Client: The target is a DUF4351 domain-containing protein from Gammaproteobacteria.

Target sequence: MQEGIQQGIQEGIQQGIQEGIQQGIQEGIQQGIQEGIQQGETQVLRRLLARRFGPLPEWVEARLQAADTAALEEWAERVLEAATLDGVFQEKP

Starting nanobody: QVQLQESGGGLVQAGGSLRLSCAASGSPVSRFESTWYRQAPGKQREWVATMSKGGKVFYASSVEGRFTLSRDNAKNTVYLQMNSLKPEDTAVYYCNLYRRGRNYWGQGTQVTVSS

Predicted complex (target, then binder):
Amino acid sequence: MQEGIQQGIQEGIQQGIQEGIQQGIQEGIQQGIQEGIQQGETQVLRRLLARRFGPLPEWVEARLQAADTAALEEWAERVLEAATLDGVFQEKP
Amino acid sequence: QVQLQESGGGLVQAGGSLRLSCAASGSPVSRFESTWYRQAPGKQREWVATMSKGGKVFYASSVEGRFTLSRDNAKNTVYLQMNSLKPEDTAVYYCNLYRRGRNYWGQGTQVTVSS
Repeated sequence: MQEGIQQGIQEGIQQGIQEGIQQGIQEGIQQGIQEGIQQGETQVLRRLLARRFGPLPEWVEARLQAADTAALEEWAERVLEAATLDGVFQEKP
Repeated sequence: QVQLQESGGGLVQAGGSLRLSCAASGSPVSRFESTWYRQAPGKQREWVATMSKGGKVFYASSVEGRFTLSRDNAKNTVYLQMNSLKPEDTAVYYCNLYRRGRNYWGQGTQVTVSS
């Protein structure tokens, strides 16, 4: 009886430690995946823009670095059809 | 609908400072990527600075170190602080807000830097 209670306490402590470590690892992996996805989308879009429009002006790089994934994906769809670099970003006064 | 009003332009001597304002209405300015452009007569529009929705700022190399882009969410306004102005900074300055494929533009404010 008393040995079983001590065993349960030790197992509960070890389980709590393992769950905390696994939670921290999982959160770190999720953060790294999201950052990697955004960086990957930026790199692909940069290559598509450069292939269609040649060397990219300074403002394009700034827009790519400032964008969230929603903007990157919107522009990626437009890069296929836009006649001009400005047309990808709809940057007309 | 989102509308923008630029202000703060004017005539200033070289070496002087101006602060441009881009006041937004119809939506919180923090929802947008914010950009300033400028255009001098007979020249193509030139990018000046961009702020992400999260507040990270990028500058054109021609203005870095002299211009500061900032945002005041309580006043729903984006500011461009321009220091150490040069005659080549003379242009009409335009504010742009971007979100979800839509661009919103102001009418522009004239900055003239005399030598």

Consultant: Every structure and binding effect discussed here is computed, and none has been measured.

Client: Numbering sequentially along each chain, what does Tyr98 to Thr in the nanobody's CDR3 do?

Consultant: It is predicted to improve binding. The starting design has no reliable placement, whereas this candidate settles with Thr98's hydroxyl hydrogen-bonded to the target's Arg63. It becomes the running best.

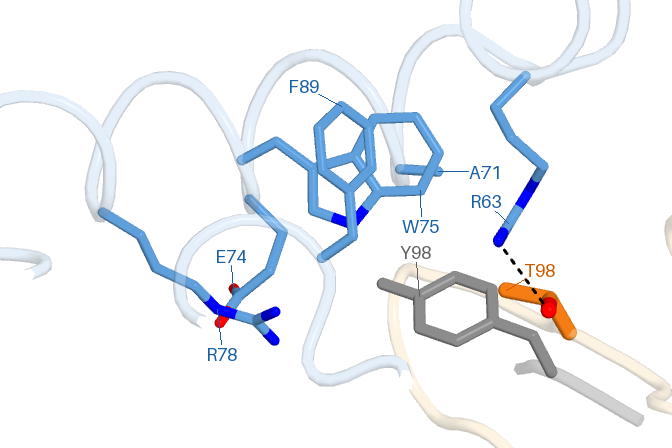
Tyr98 to Thr near target Arg63 and Trp75, with the old side chain gray, the new one orange and target residues blue. Here and below, any dashes link polar atoms that lie close in one sampled model; only those that persist from model to model count as bonds in the text.

Client: What about Glu33 to Met in CDR1?

Consultant: That is a large predicted loss. Glu33 forms a salt bridge with the target's Arg63 and rests against Ala66 and Ala67. With neutral methionine, no dependable pose emerges, suggesting that this arrangement needs an acid for the arginine.

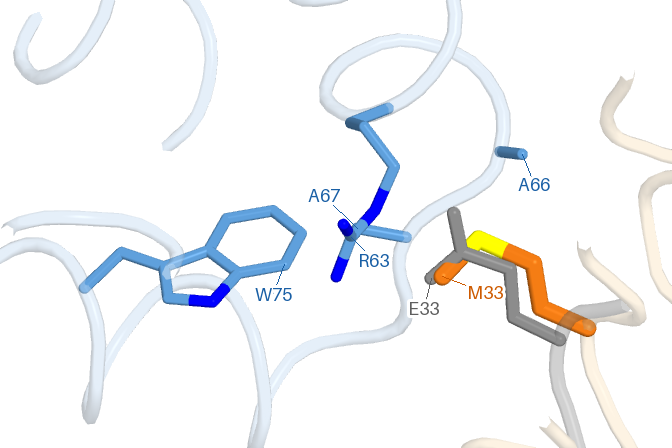
Glu33 to Met beside target Arg63, Ala66 and Ala67.

Client: And Glu33 to Ile, with Phe58 to Val in CDR2 and Asn103 to Asp in CDR3?

Consultant: This candidate is expected to be a much weaker binder, with no clear placement. Besides Glu33's salt bridge, it alters Phe58's packing against target Ala62, Gln65 and Ala66, and Asn103's hydrogen bond to the backbone of target Phe89. No single substitution can be blamed.

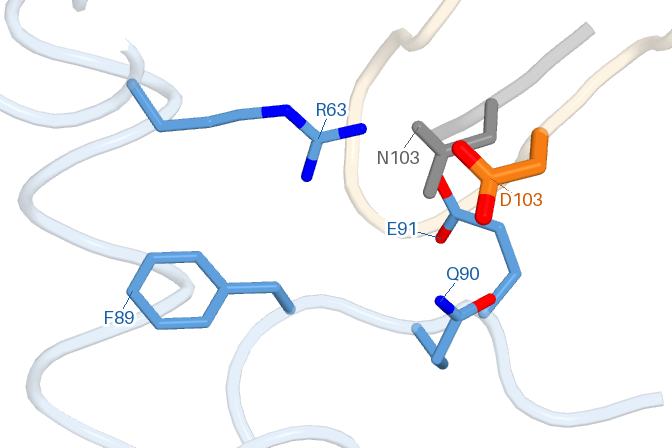
Asn103 to Asp near target Arg63, Phe89 and Gln90.

Client: How do Met51 to Leu and Lys53 to Asn in CDR2 fare alongside Asn96 to Arg in CDR3?

Consultant: They are predicted to diminish binding sharply, leaving the pose uncertain. Met51 only grazes the target's Ala66, and Asn96 makes no lasting contact. Losing Lys53's salt bridge to target Asp68 is a plausible cause, though it is not isolated.

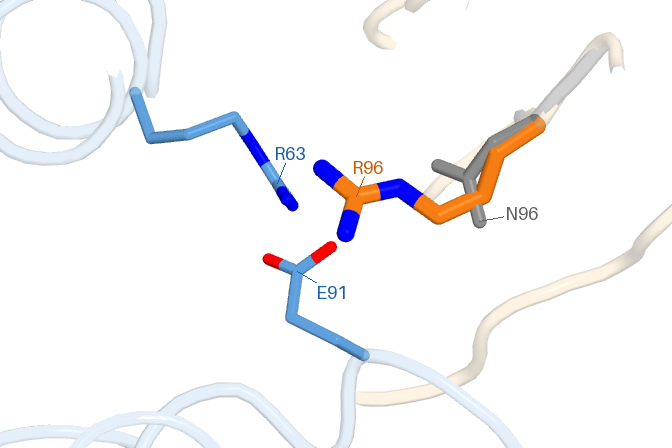
Asn96 to Arg, overlaid on the earlier design's pose, near target Arg63 and Glu91.

Client: What if CDR3 takes Asn96 to Lys, Arg100 to Val and Asn103 to Thr?

Consultant: That is expected to hurt badly, and the model cannot place the nanobody reliably. In the running best, Arg100 lies against target Ala70, while Asn103 touches Gln90 and bonds to Phe89's backbone. Shorter, branched replacements may fail to reach these partners.

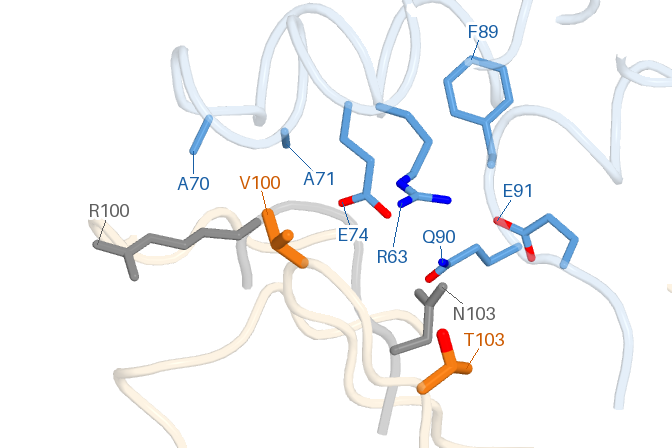
Arg100 to Val and Asn103 to Thr near target Ala70, Phe89 and Gln90.

Client: And Phe58 to Leu alone?

Consultant: It is predicted to impair binding. The ring covers the target's Ala62, Gln65 and Ala66, and with leucine the pose becomes doubtful. The smaller side chain may cover too little of that helix in this orientation.

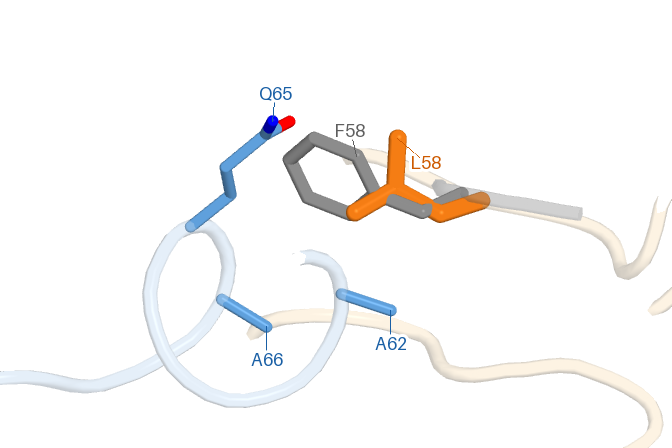
Phe58 to Leu beside target Ala62, Gln65 and Ala66.

Client: What happens with Glu33 to Met, Thr98 to Tyr and Asn103 to Asp together?

Consultant: They give a predicted gain and a new running best. The pose shifts, and Asp103 gives up the asparagine's contacts to take over the salt bridge to target Arg63. Met33 packs against Arg63, Ala66 and Ala67. Tyr98, replacing threonine's bond to Arg63, nestles against Arg63, Trp75 and Phe89, hydrogen-bonding to Trp75 and Phe89's backbone.

The nanobody's Gly101 backbone also gains hydrogen bonds to target Glu74 and Glu91. In exchange, its Tyr37 and Ser61 lose bonds to target Arg63 and Glu58 respectively, and Phe58 leaves Ala62. Supplying the acid from elsewhere may be what makes methionine acceptable now.

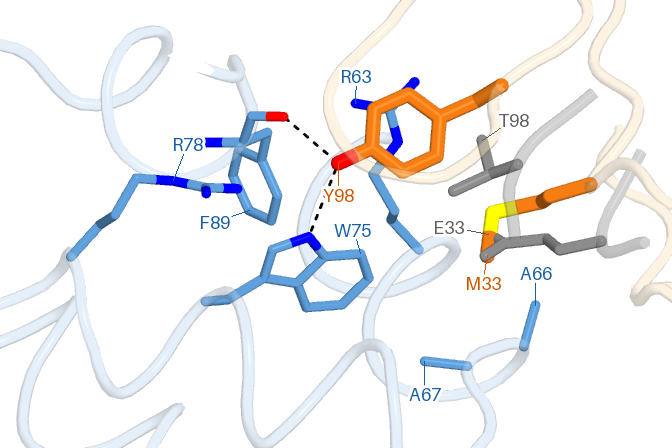
Glu33 to Met and Thr98 to Tyr among target Arg63, Ala66, Trp75 and Phe89.

Client: From there, what does Tyr98 to Ser do?

Consultant: It is expected to hurt greatly, with no convincing pose. Serine keeps a hydroxyl, but probably lacks the reach and surface to engage the target's Trp75 and Phe89 as tyrosine does.

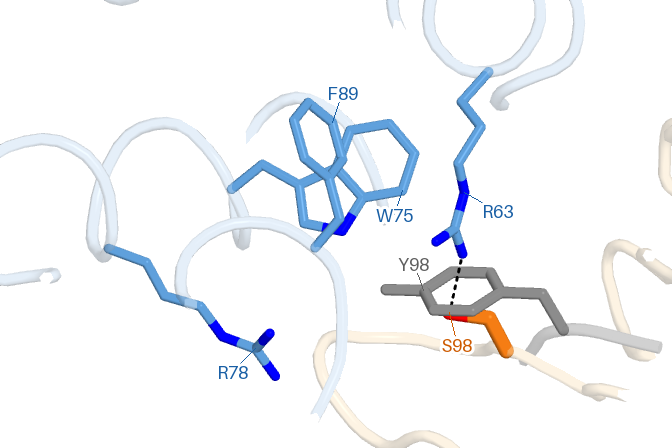
Tyr98 to Ser near target Arg63, Trp75 and Phe89.

Client: And Asp103 to Gly?

Consultant: The predicted loss is large, and the placement becomes unreliable. Glycine removes the salt bridge to target Arg63, with no acid at position 33 to compensate. It may also loosen the loop.

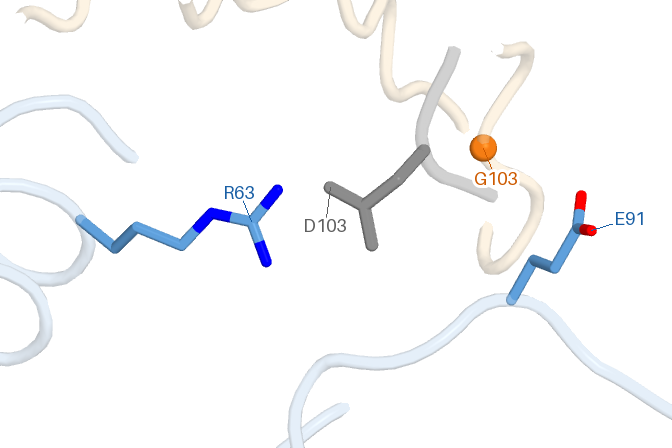
Asp103 to Gly near target Arg63 and Glu91.

Client: How about Ser52 to Ile in CDR2?

Consultant: That candidate is expected to be a far weaker binder. Ser52 sits against the target's Ala66, and isoleucine yields no trustworthy pose. There may be little room for a larger side chain.

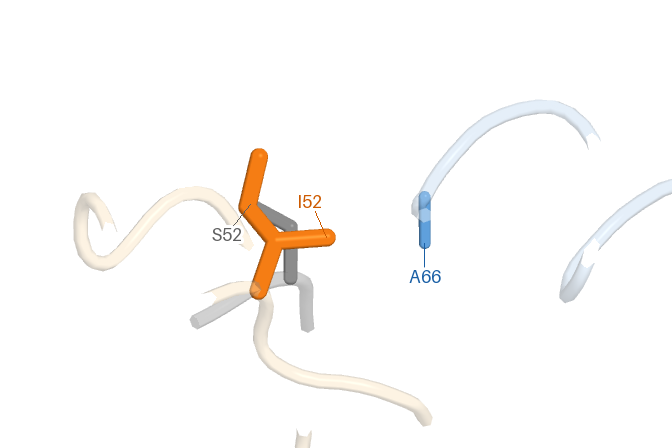
Ser52 to Ile beside target Ala66.

Client: And Ser52 to Arg?

Consultant: It is predicted to impair binding severely. Arginine still touches target Ala66, so the contacts alone do not explain this. Both replacements fit a preference for something small.

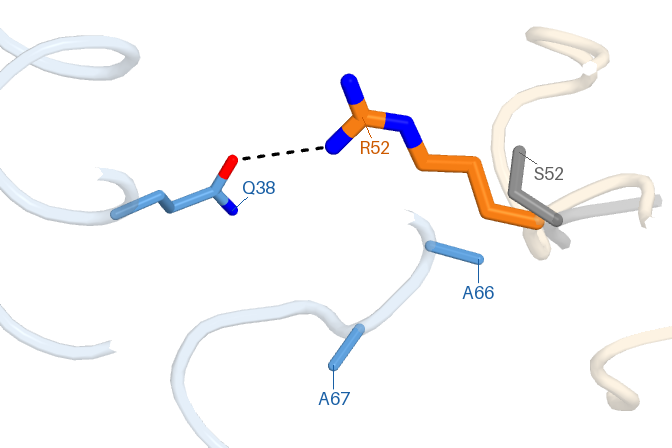
Ser52 to Arg near target Gln38, Ala66 and Ala67.

Client: What does Asp103 to Glu do?

Consultant: Predicted binding is essentially unchanged. The longer acid keeps the salt bridge to target Arg63, suggesting that charge matters more than exact length. The running best retains Asp103.

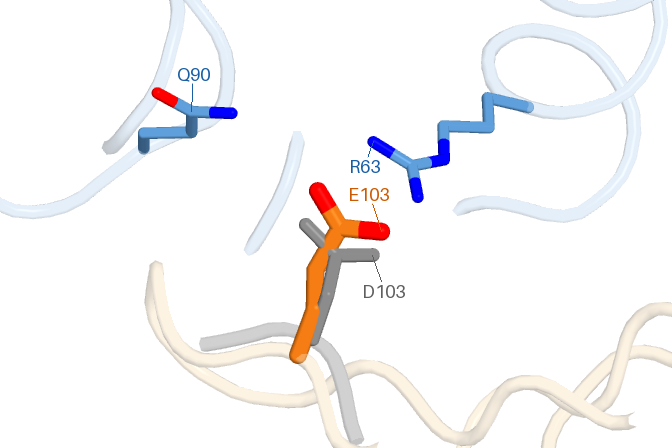
Asp103 to Glu near target Arg63 and Gln90.

Client: What about Met33 to Ile, Phe58 to Tyr and Tyr98 to Trp?

Consultant: Together they are predicted to diminish binding greatly, and no firm pose remains. Isoleucine adds branching beside target Arg63, Ala66 and Ala67, tyrosine adds a hydroxyl near Gln65, and tryptophan replaces the hydrogen-bonding ring at Trp75 and Phe89 with a bulkier one. Any of these could be responsible.

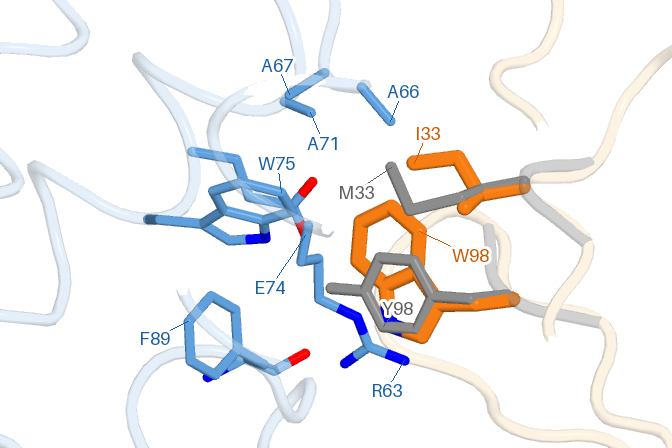
Tyr98 to Trp and Met33 to Ile, overlaid on the earlier design's pose, near target Arg63, Ala66 and Trp75.

Client: And Met33 to Glu by itself?

Consultant: It is expected to hurt. Glutamate makes a salt bridge to target Arg63 and still touches Ala66, but the Ala67 contact goes, as does the bond from the nanobody's Gly101 to target Glu74. With Asp103 available for the arginine, nonpolar packing seems more useful here than another acid.

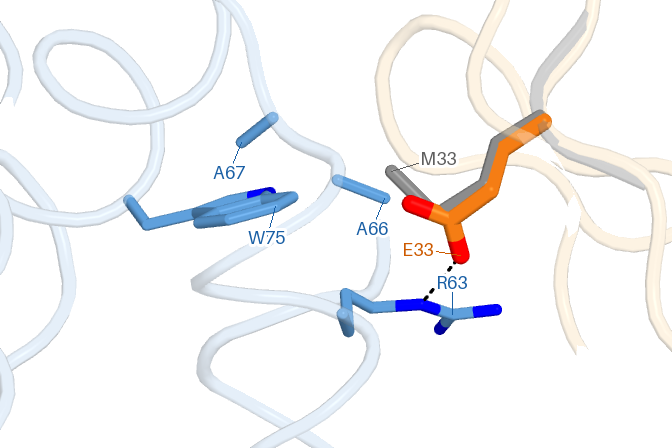
Met33 to Glu beside target Arg63, Ala66 and Ala67.

Client: What does Tyr98 to Asp bring?

Consultant: It brings a large predicted loss. Aspartate forms a salt bridge with target Arg63 but gives up tyrosine's packing and hydrogen bonds. The nanobody's Gly101 loses its bonds to the target, and Met33 trades target Ala67 for Trp75. Although the nanobody's Tyr37 and Ser61 regain their earlier bonds, these apparently cannot make up for the ring.

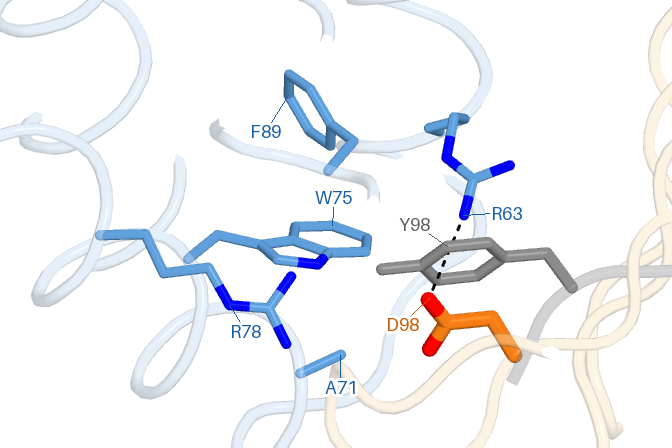
Tyr98 to Asp near target Arg63, Trp75 and Phe89.

Client: How does Phe58 to Leu fare on the current running best?

Consultant: Here it is predicted to boost binding, and it is carried forward. Phenylalanine touches only target Gln65 and Ala66 in this pose, while leucine also reaches Ala62. The nanobody's Arg102 gains packing against target Glu91 too. The same substitution was a predicted loss earlier, so the best shape here seems to depend on the pose.

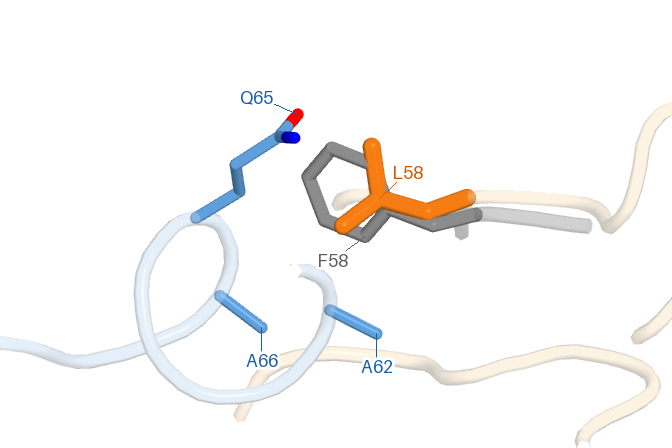
Phe58 to Leu against target Ala62, Gln65 and Ala66.

Client: And Lys53 to Asn, with Arg102 to Asp and Asp103 to Glu in CDR3?

Consultant: This candidate is expected to be a much weaker binder, without a credible pose. Lys53 and Arg102 form salt bridges with target Asp68 and Glu91 respectively. Both positive charges disappear, and Asp102 could repel Glu91. Since Glu103 was tolerated earlier, the other substitutions are likelier causes, though their effects cannot be separated.

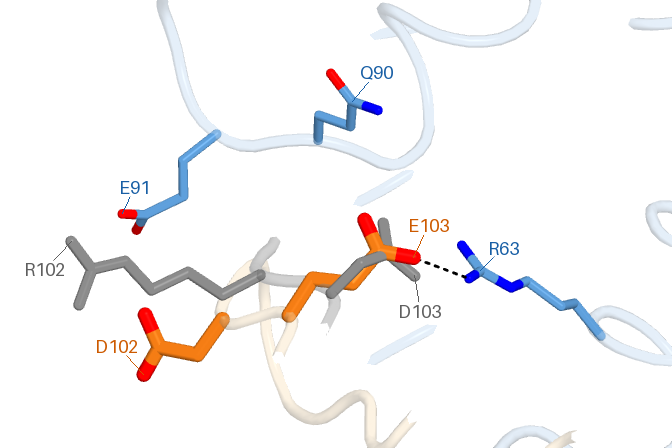
Asp103 to Glu and Arg102 to Asp near target Arg63 and Glu91.

Client: Which design is best overall?

Consultant: The one carrying Glu33 to Met, Phe58 to Leu and Asn103 to Asp, with the original Tyr98 restored. It is expected to be a far stronger binder than the start, although confidence in its interface is only moderate.

Final sequence: QVQLQESGGGLVQAGGSLRLSCAASGSPVSRFMSTWYRQAPGKQREWVATMSKGGKVLYASSVEGRFTLSRDNAKNTVYLQMNSLKPEDTAVYYCNLYRRGRDYWGQGTQVTVSS

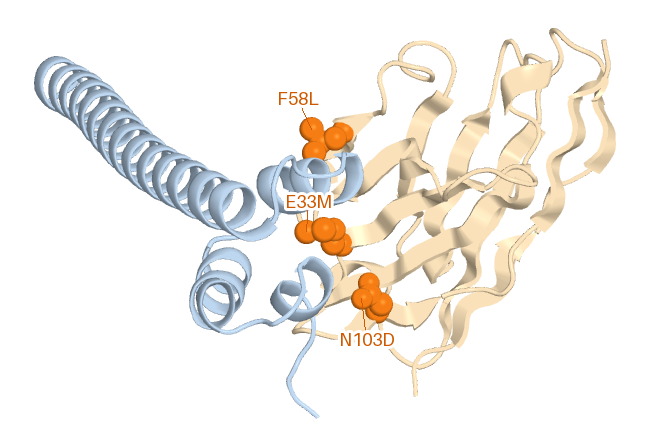
The whole final complex, with the target pale blue, the nanobody pale orange and side chains that differ from the start as orange spheres.

Client: What does this target want from a binder?

Consultant: The predictions favor an acid paired with the target's Arg63, here Asp or Glu at nanobody position 103. With that in place, they favor Tyr98 against target Trp75 and Phe89, and nonpolar Met33 and Leu58 with a small Ser52 around target Ala66.

The modelled interface also uses the nanobody's positive Lys53 and Arg102 opposite target Asp68 and Glu91, though neither was changed alone. Gly101 supplies backbone hydrogen bonds, and framework Tyr37 and Trp47 rest on target Trp59.

The predictions disfavor leaving the target's Arg63 without an acid, enlarging nanobody position 52, or, in this pose, shrinking Tyr98 or trading packing at positions 33 and 98 for extra negative charge.